Changing a minibinder against a tail assembly chaperone

The target is a tail assembly chaperone: MKLTDFYFADRHAAGSKMPILLPNGDDSGEWLQVMGPDCDASIAAGRAYTAAYRAAQDELAPLEAKCEEKKDFTEYNEQINYRAEELNKQLAVEIVIGWSFDDEFSKDALRELLDQYRGLAQAIGKHHTESRKALSSK

The starting binder is: MSEKMRELMGLVDEIDADIRNGRVTEATRENVAQAAKLLYQVGGELTSEDRRRAYDVVMEVDPFAIISVVYDRSQ

Predicted complex (target, then binder):
């Protein structure tokens, strides 16, 4: 084997193509290029997500305390989950580096797509995690 | 404490040890997936301190595991 055959971080940074499925499950023929987990950019994105999630928890702590006094957490649950959904889309945006559309790729354009197509952020995350094995092999 | 809560906190302890020892493996990631599922089911019954620790440990390994977790504090 060559030394460069062990350059797994470069392979994860280059990523792999994730097919975009229509809501009915049919292959659209379009794809996203999604980084694998074991590169600096993916690790940094995960750390930024964790910091942002903790910041959201801290910001909502007064609301949680008010909900505890009332014995009703409905509002806190709604607010923390709304913040988490926005953070999940941002995490997905950070690990995509291209697409098959004729439109020029940008993270802003991808974010709009994620706002329009529910479930796509989760698909990106699943592909990212599942790609580890293939990207870390010969 | 319920059986599920004990299982969750046991997984959290095990995952935390894997992180500290630099031994995050496929088995660790399987434990993270199970911990996220248990957080969805019983996370609302944990103290705020235990729940925060569980989230932190899971997110350290795989932030995408948290995507499926709905934060639902009932008490």
């Amino acid at each position: 084997m060559k030394l460069t055959d062990f350059y797994f971080a470069d392979r994860h940074a280059a990523g792999s193509k994730m097919p975009i499925l229509l809501p009915n499950g049919d292959d659209s023929g379009e794809w996203l290029q999604v980084m694998g987990p074991d590169c600096d950019a993916s690790i940094a994105a995960g750390r930024a997500y964790t910091a942002a999630y903790r910041a959201a928890q801290d910001e909502l702590a007064p609301l949680e305390a008010k909900c505890e006094e009332k014995k009703d957490f409905t509002e806190y649950n709604e607010q923390i989950n709304y913040r988490a959904e926005e953070l999940n889309k941002q995490l997905a945006v950070e690990i995509v580096i291209g697409w098959s559309f004729d439109d020029e790729f940008s993270k802003d354009a991808l974010r709009e797509l994620l706002d329009q197509y529910r479930g796509l952020a989760q698909a990106i995350g699943k592909h990212h995690t599942e790609s580890r094995k293939a990207l870390s092999s010969k | 404490m319920s059986e599920k809560m004990r299982e969750l906190m046991g997984l959290v302890d095990e995952i935390d040890a894997d992180i500290r020892n630099g031994r995050v493996t496929e088995a660790t990631r399987e434990n993270v997936a199970q911990a996220a599922k248990l957080l969805y089911q019983v996370g609302g019954e944990l103290t705020s301190e235990d729940r925060r620790r569980a989230y932190d440990v899971v997110m350290e390994v795989d932030p995408f595991a948290i995507i499926s977790v709905v934060y639902d504090r009932s008490q």

All structures and effects on binding described here are computed rather than measured, so they may be mistaken.

What does Tyr55Arg/Arg73Leu do to the starting binder, the first parent?

Prediction: The pair is predicted to weaken binding, so the parent is kept. Arg55 still lies against the target's Tyr53, while position 73 loses its faint contact with the target's Asn77. The binder shifts, gaining contacts elsewhere but parting its Met59 from the target's Tyr49. Neither change can be blamed alone.

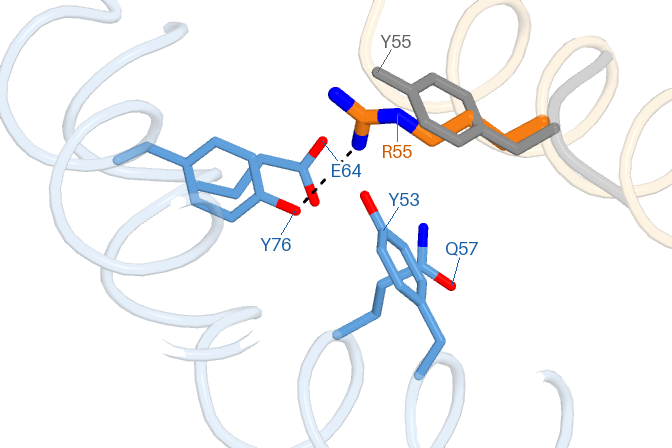
Tyr55Arg, with the old side chain gray, the new one orange, and the target's Tyr53, Gln57, Glu64 and Tyr76 blue. Only one of the repeated predictions is pictured each time, with dashes for its possible hydrogen bonds; the text counts only contacts that most of the models share.

How does Tyr55His/Asp72Ile compare with the parent?

Prediction: Binding is expected to be about the same, and the parent stays. Histidine keeps a ring against the target's Tyr53, and Ile72 only grazes the target's Asn77. The binder's Met59 again leaves the target's Tyr49, so that loss need not be costly.

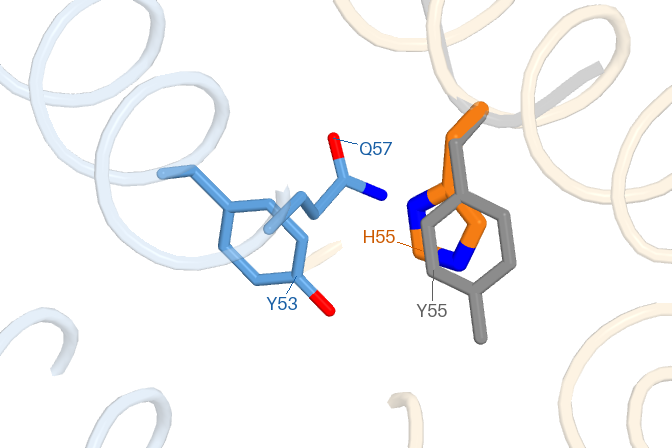
Tyr55His beside the target's Tyr53 and Gln57.

What happens with Ile67Val, in the binder's fourth helix?

Prediction: This change is predicted to weaken binding. Isoleucine rests against the target's Asn88 and Gln122, whereas valine meets Asn88 and Leu91. Being a carbon shorter, valine may fill the space less well.

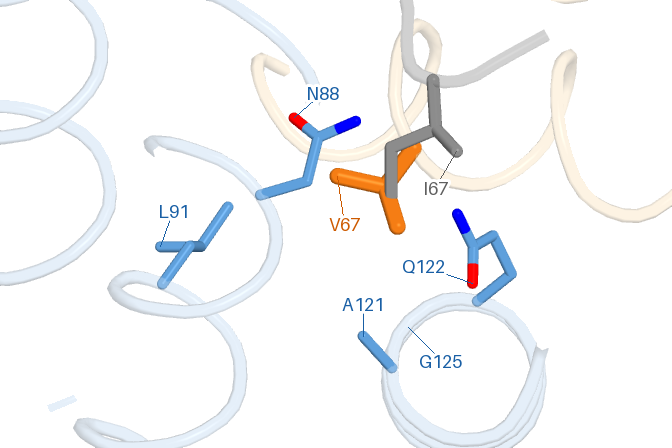
Ile67Val among the target's Asn88, Leu91 and Gln122.

What follows from Gly44Asp, in the binder's second helix?

Prediction: It is predicted to strengthen binding, and this variant becomes the parent. Glycine has no lasting contact, but Asp44 sits against the target's Asn77, makes a backbone hydrogen bond to it, and also hydrogen-bonds to Asn81. The binder shifts, and its Arg51 bonds to both asparagines while its Phe64 reaches the target's Ser42. These gains seem to outweigh the losses, which include a salt bridge from the binder's Arg52 to the target's Asp58.

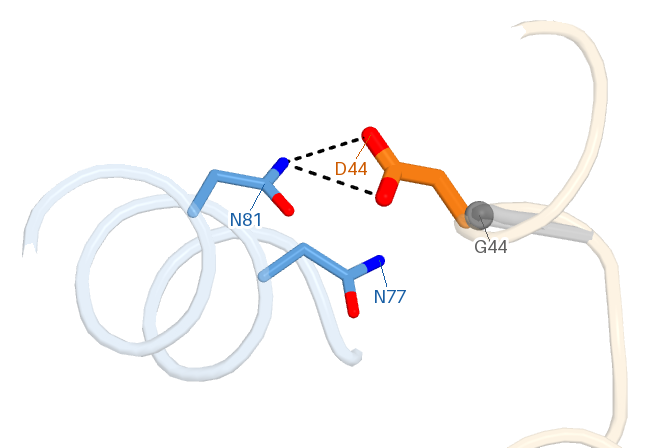
Gly44Asp by the target's Asn77 and Asn81, with the old binder laid onto the new pose.

Does Val70His, in a binder loop, make a difference?

Prediction: Modelled binding hardly moves, so the change is dropped. Valine only brushes the target's Gln122, and histidine finds no steady partner.

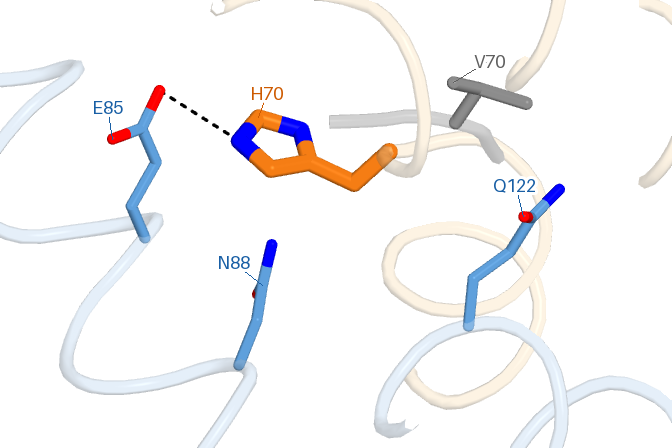
Val70His near the target's Glu85, Asn88 and Gln122.

How does Ser48Val, in the binder's third helix, fare?

Prediction: Valine is predicted to strengthen binding and is carried forward. Serine touches the target's Glu64 and Phe73 and hydrogen-bonds to the glutamate. Valine gives up that bond but keeps both neighbours and adds the target's Tyr76. A nonpolar side chain probably suits these aromatic rings better than a hydroxyl does.

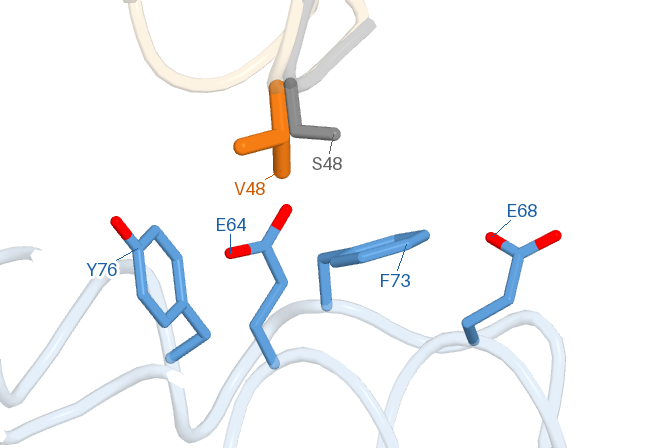
Ser48Val with the target's Glu64, Phe73 and Tyr76.

What about Ala65Ser/Ile66Leu, in the binder's fourth helix?

Prediction: Together they are predicted to strengthen binding, and both enter the parent. Position 65 has no stable contact before or after, and leucine leans on the target's Tyr49 as isoleucine does. The contacts do not explain the gain or show which change supplies it.

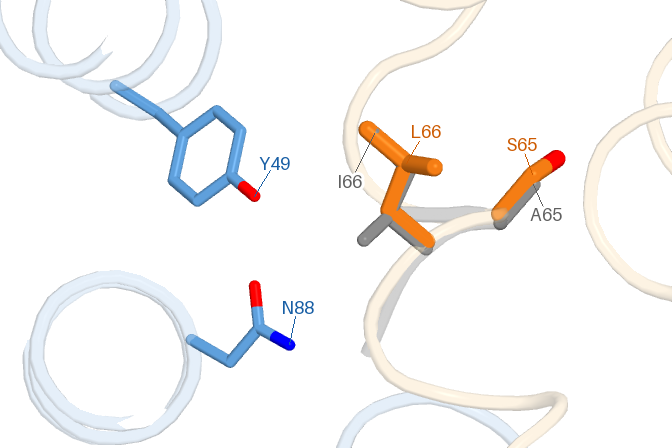
Ala65Ser/Ile66Leu near the target's Tyr49 and Asn88.

What does adding a hydroxyl through Phe64Tyr do in the same helix?

Prediction: Computed binding is essentially unchanged, and the parent keeps phenylalanine. Either ring nestles among the target's Ser42, Gly46, Leu91, Ile95 and His128. Tyrosine adds a hydrogen bond to the Ser42 backbone, which may only repay the cost of taking its hydroxyl out of water.

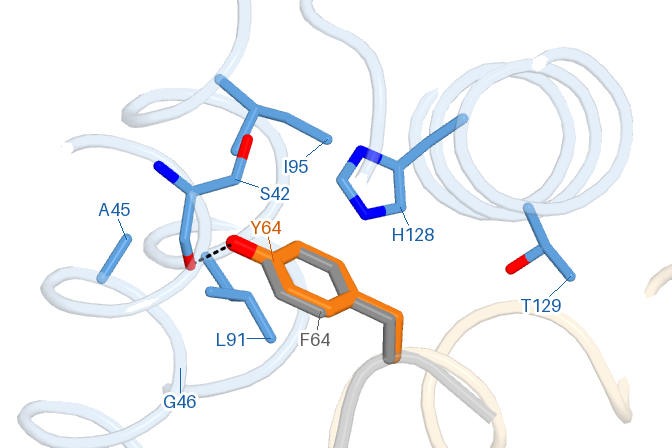
Phe64Tyr among the target's Ser42, Gly46, Leu91, Ile95 and His128.

Where does Met59Leu/Phe64Tyr leave the binder?

Prediction: This variant is predicted to weaken binding. Leu59, in the third helix, keeps methionine's contacts with the target's Tyr49, Thr50 and Tyr53 and adds a backbone hydrogen bond to Thr50. Tyr64 bonds as before, but the binder's Asp44 loses its backbone bond to the target's Asn77. Since Phe64Tyr alone is modelled as neutral, suspicion falls on leucine.

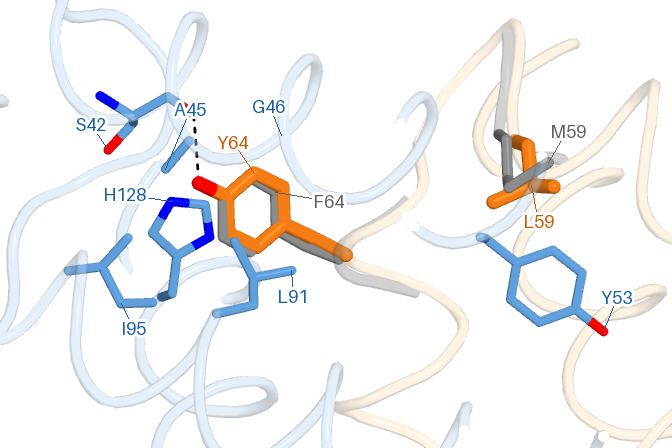
Met59Leu/Phe64Tyr with the target's Ser42, Tyr53, Leu91 and His128.

What does Met59Leu do by itself?

Prediction: Alone, it is also predicted to weaken binding. Leucine again keeps the same neighbours and adds the bond to the target's Thr50, so the contacts do not account for the loss. Flexible, unbranched methionine may simply fit the target's Tyr49 and Tyr53 more closely.

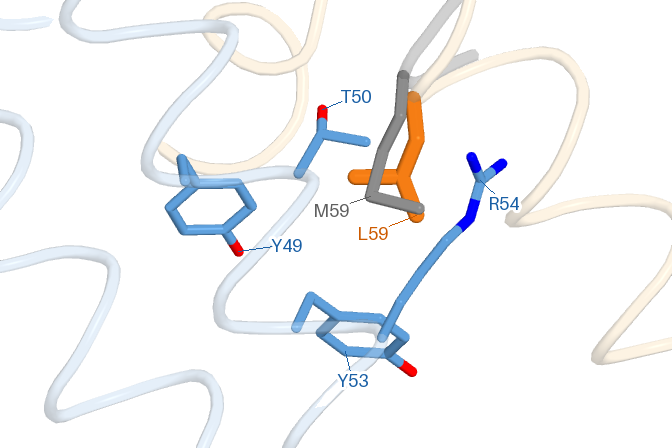
Met59Leu against the target's Tyr49, Thr50 and Tyr53.

How does the binder respond to Asp72Gln?

Prediction: No appreciable change in binding is expected, and the parent stands. Neither side chain holds on to the target from this loop position, which may be why removing the charge matters little.

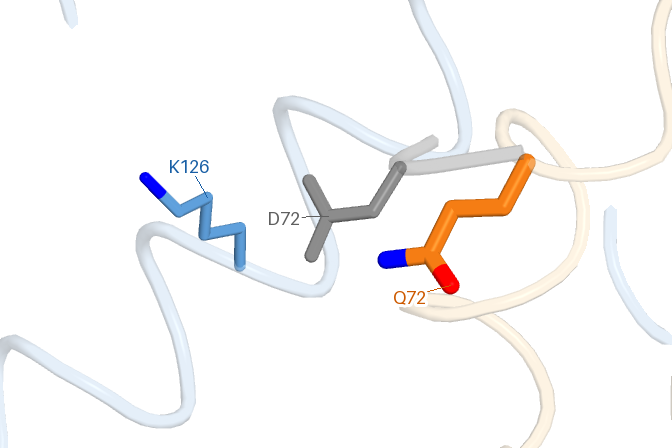
Asp72Gln shown with the target's Lys126.

What is the effect of Leu66Asn on the binder?

Prediction: It is predicted to weaken binding greatly. Leucine sits against the target's Tyr49, while asparagine only skims Tyr49 and Asn88. The binder's Asp44 also loses its hold on the target's Asn77 and Asn81. A polar amide is probably a poor substitute for hydrocarbon beside the tyrosine ring, and the disturbance appears to spread.

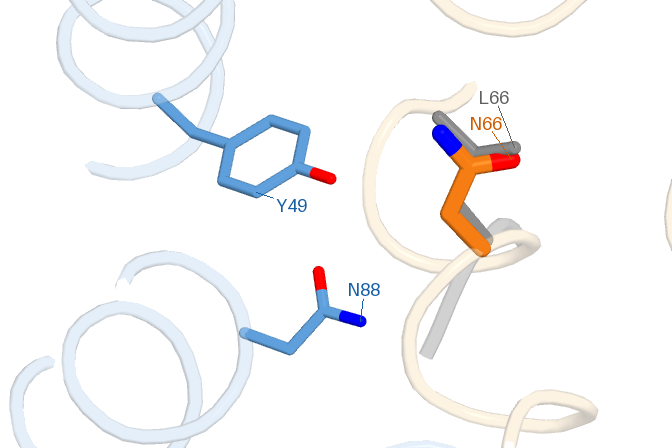
Leu66Asn beside the target's Tyr49 and Asn88.

How does a binder with Met59Leu/Val70Ser perform?

Prediction: The combination is predicted to weaken binding. Leu59 repeats its earlier contacts. Val70 rests on the target's Gln122 in this parent, and serine scarcely reaches it. Leucine alone could explain the result, leaving serine's share unknown.

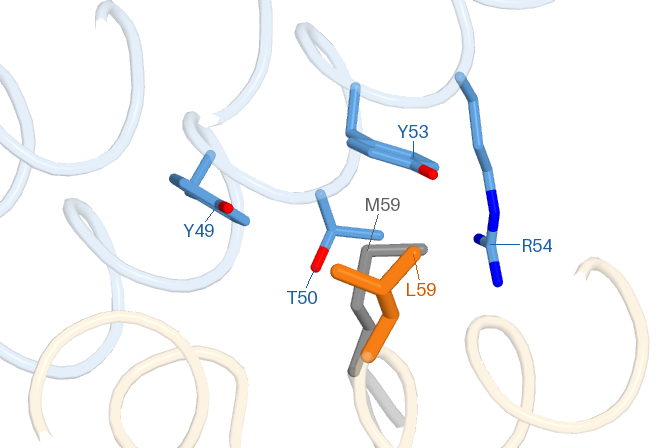
Met59Leu with the target's Tyr49, Thr50, Tyr53 and Arg54.

What comes of Tyr55Met/Phe64Tyr in the binder?

Prediction: These changes are predicted to strengthen binding, and both are kept. Met55 takes over the third helix's contact with the target's Tyr53, and Tyr64 adds its bond to the target's Ser42 backbone. Phe64Tyr alone is modelled as neutral on this same parent, which points to methionine, either by itself or together with Tyr64. Its pliable chain may settle better against the target's ring.

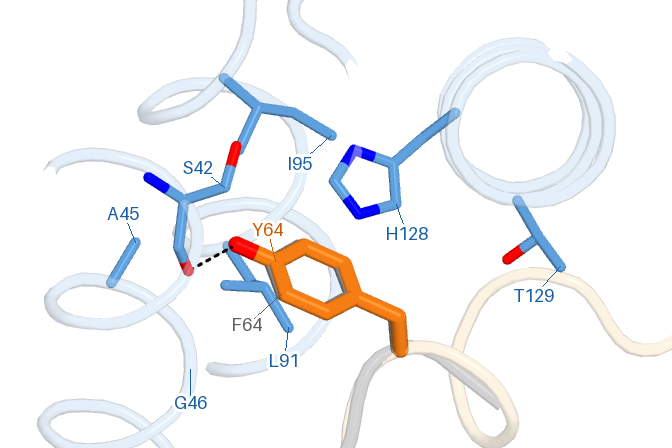
Phe64Tyr near the target's Ser42, Leu91, Ile95 and His128.

Does Ser68Ala, in the binder's fourth helix, alter anything?

Prediction: Modelled binding stays level, and serine remains. Serine touches the target's Gly125 and Lys126, and alanine only Lys126, so the hydroxyl and its extra contact seem to contribute little.

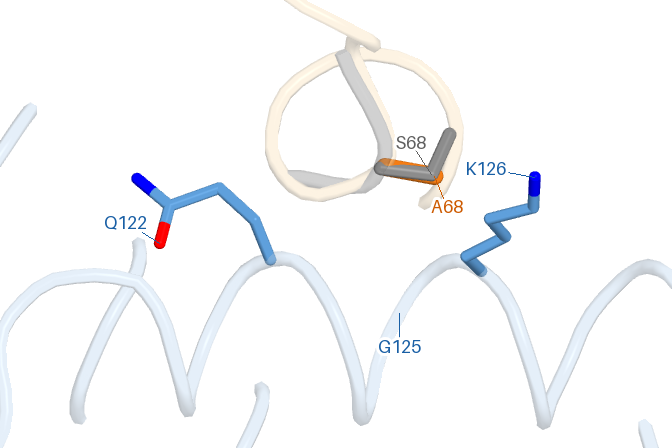
Ser68Ala by the target's Gln122, Gly125 and Lys126.

Does Arg51Tyr, in the binder's third helix, make a difference?

Prediction: Tyrosine is predicted to weaken binding sharply, and the parent keeps arginine. Arg51 hydrogen-bonds to the target's Asn77 and Asn81, whereas tyrosine makes only glancing contact with the target's Tyr53 and Asn81. The binder's Asp44 lets go of both asparagines too, and a new bond from the binder's Arg52 to the target's Tyr76 does not compensate. With its reach and several hydrogen-bond donors, arginine probably holds this polar network together as a rigid ring cannot.

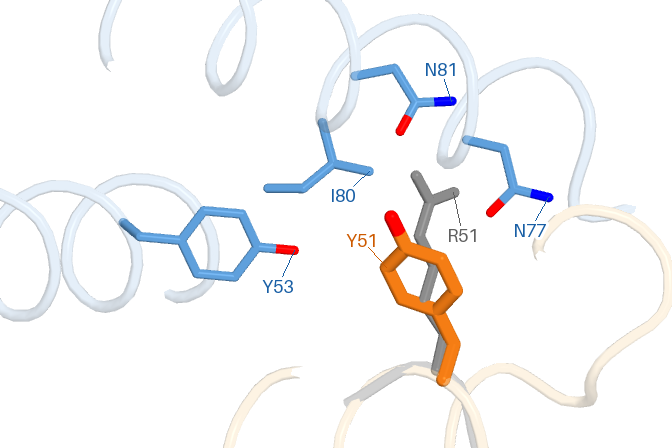
Arg51Tyr near the target's Tyr53, Asn77, Ile80 and Asn81.

What if the binder takes Met59Leu/Ser68Ala?

Prediction: The two are predicted to weaken binding. Leu59 behaves as before, while position 68 trades its contacts with the target's Gly125 and Lys126 for a backbone hydrogen bond to Gln122. Given the single changes, leucine is the likely cause.

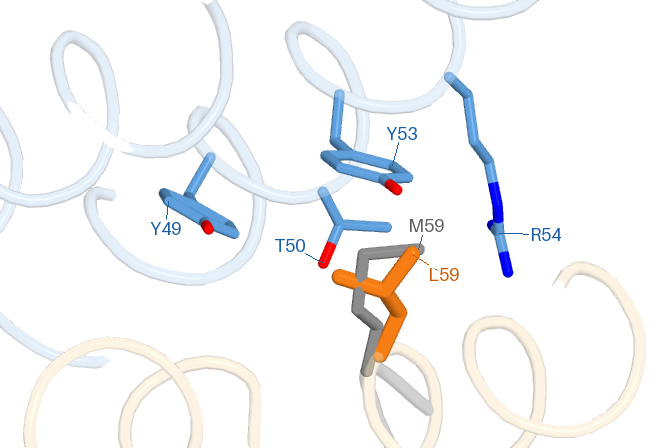
Met59Leu beside the target's Tyr49, Thr50, Tyr53 and Arg54.

How does Val48Gly compare with the parent?

Prediction: Glycine is predicted to weaken binding, so valine stays. Valine lies against the target's Glu64, Phe73 and Tyr76, but glycine, having no side chain, retains only a faint touch on Glu64. The binder's Val70 gains contact with the target's Gln122, apparently too little to make up for uncovering the two rings.

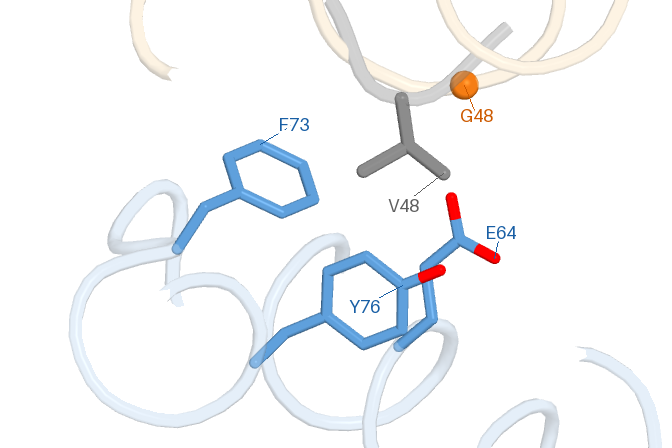
Val48Gly with the target's Glu64, Phe73 and Tyr76.

The best design overall carries Gly44Asp/Ser48Val/Tyr55Met/Phe64Tyr/Ala65Ser/Ile66Leu. Together these changes are predicted to strengthen binding greatly over the start, and the interface is modelled with confidence.

Its sequence is: MSEKMRELMGLVDEIDADIRNGRVTEATRENVAQAAKLLYQVGDELTVEDRRRAMDVVMEVDPYSLISVVYDRSQ

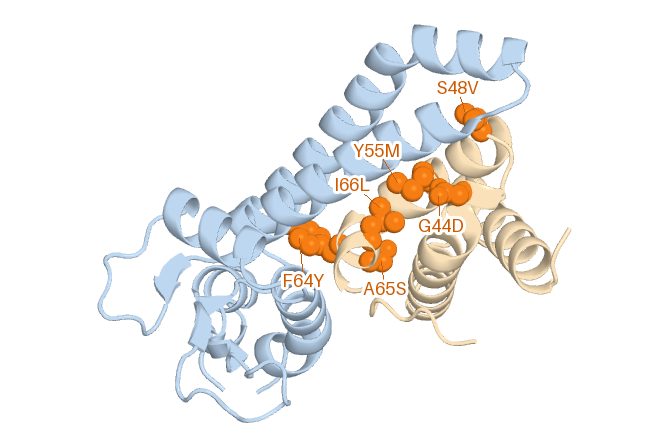
The whole final complex, with the target pale blue, the binder pale orange, and the side chains that differ from the start as orange spheres.

Against this target, the predictions favor nonpolar side chains that fit its aromatic rings. On the binder, that means valine at 48 for the target's Phe73 and Tyr76, methionine at 59 for its Tyr49 and Tyr53, and leucine at 66, introduced along with Ser65, for its Tyr49. Methionine at 55, beside the target's Tyr53, is favored at least when paired with the binder's Tyr64. Position 64 accepts phenylalanine or tyrosine by the target's Leu91 and Ile95, while 67 does better with isoleucine than valine.

The predictions also favor a polar anchor, with the binder's Asp44 and Arg51 both hydrogen-bonding to the target's Asn77 and Asn81. Salt bridges from the binder's Arg52 and Asp56 to the target's Glu64 and Arg54 are present, though no variant tests them. The single changes at binder positions 68, 70 and 72 make little computed difference.

The changes most strongly disfavored are tyrosine at 51 and asparagine at 66, both of which detach the binder's Asp44 from the target. The predictions also argue against glycine at 48 and leucine at 59, where fit seems to matter more than an extra hydrogen bond.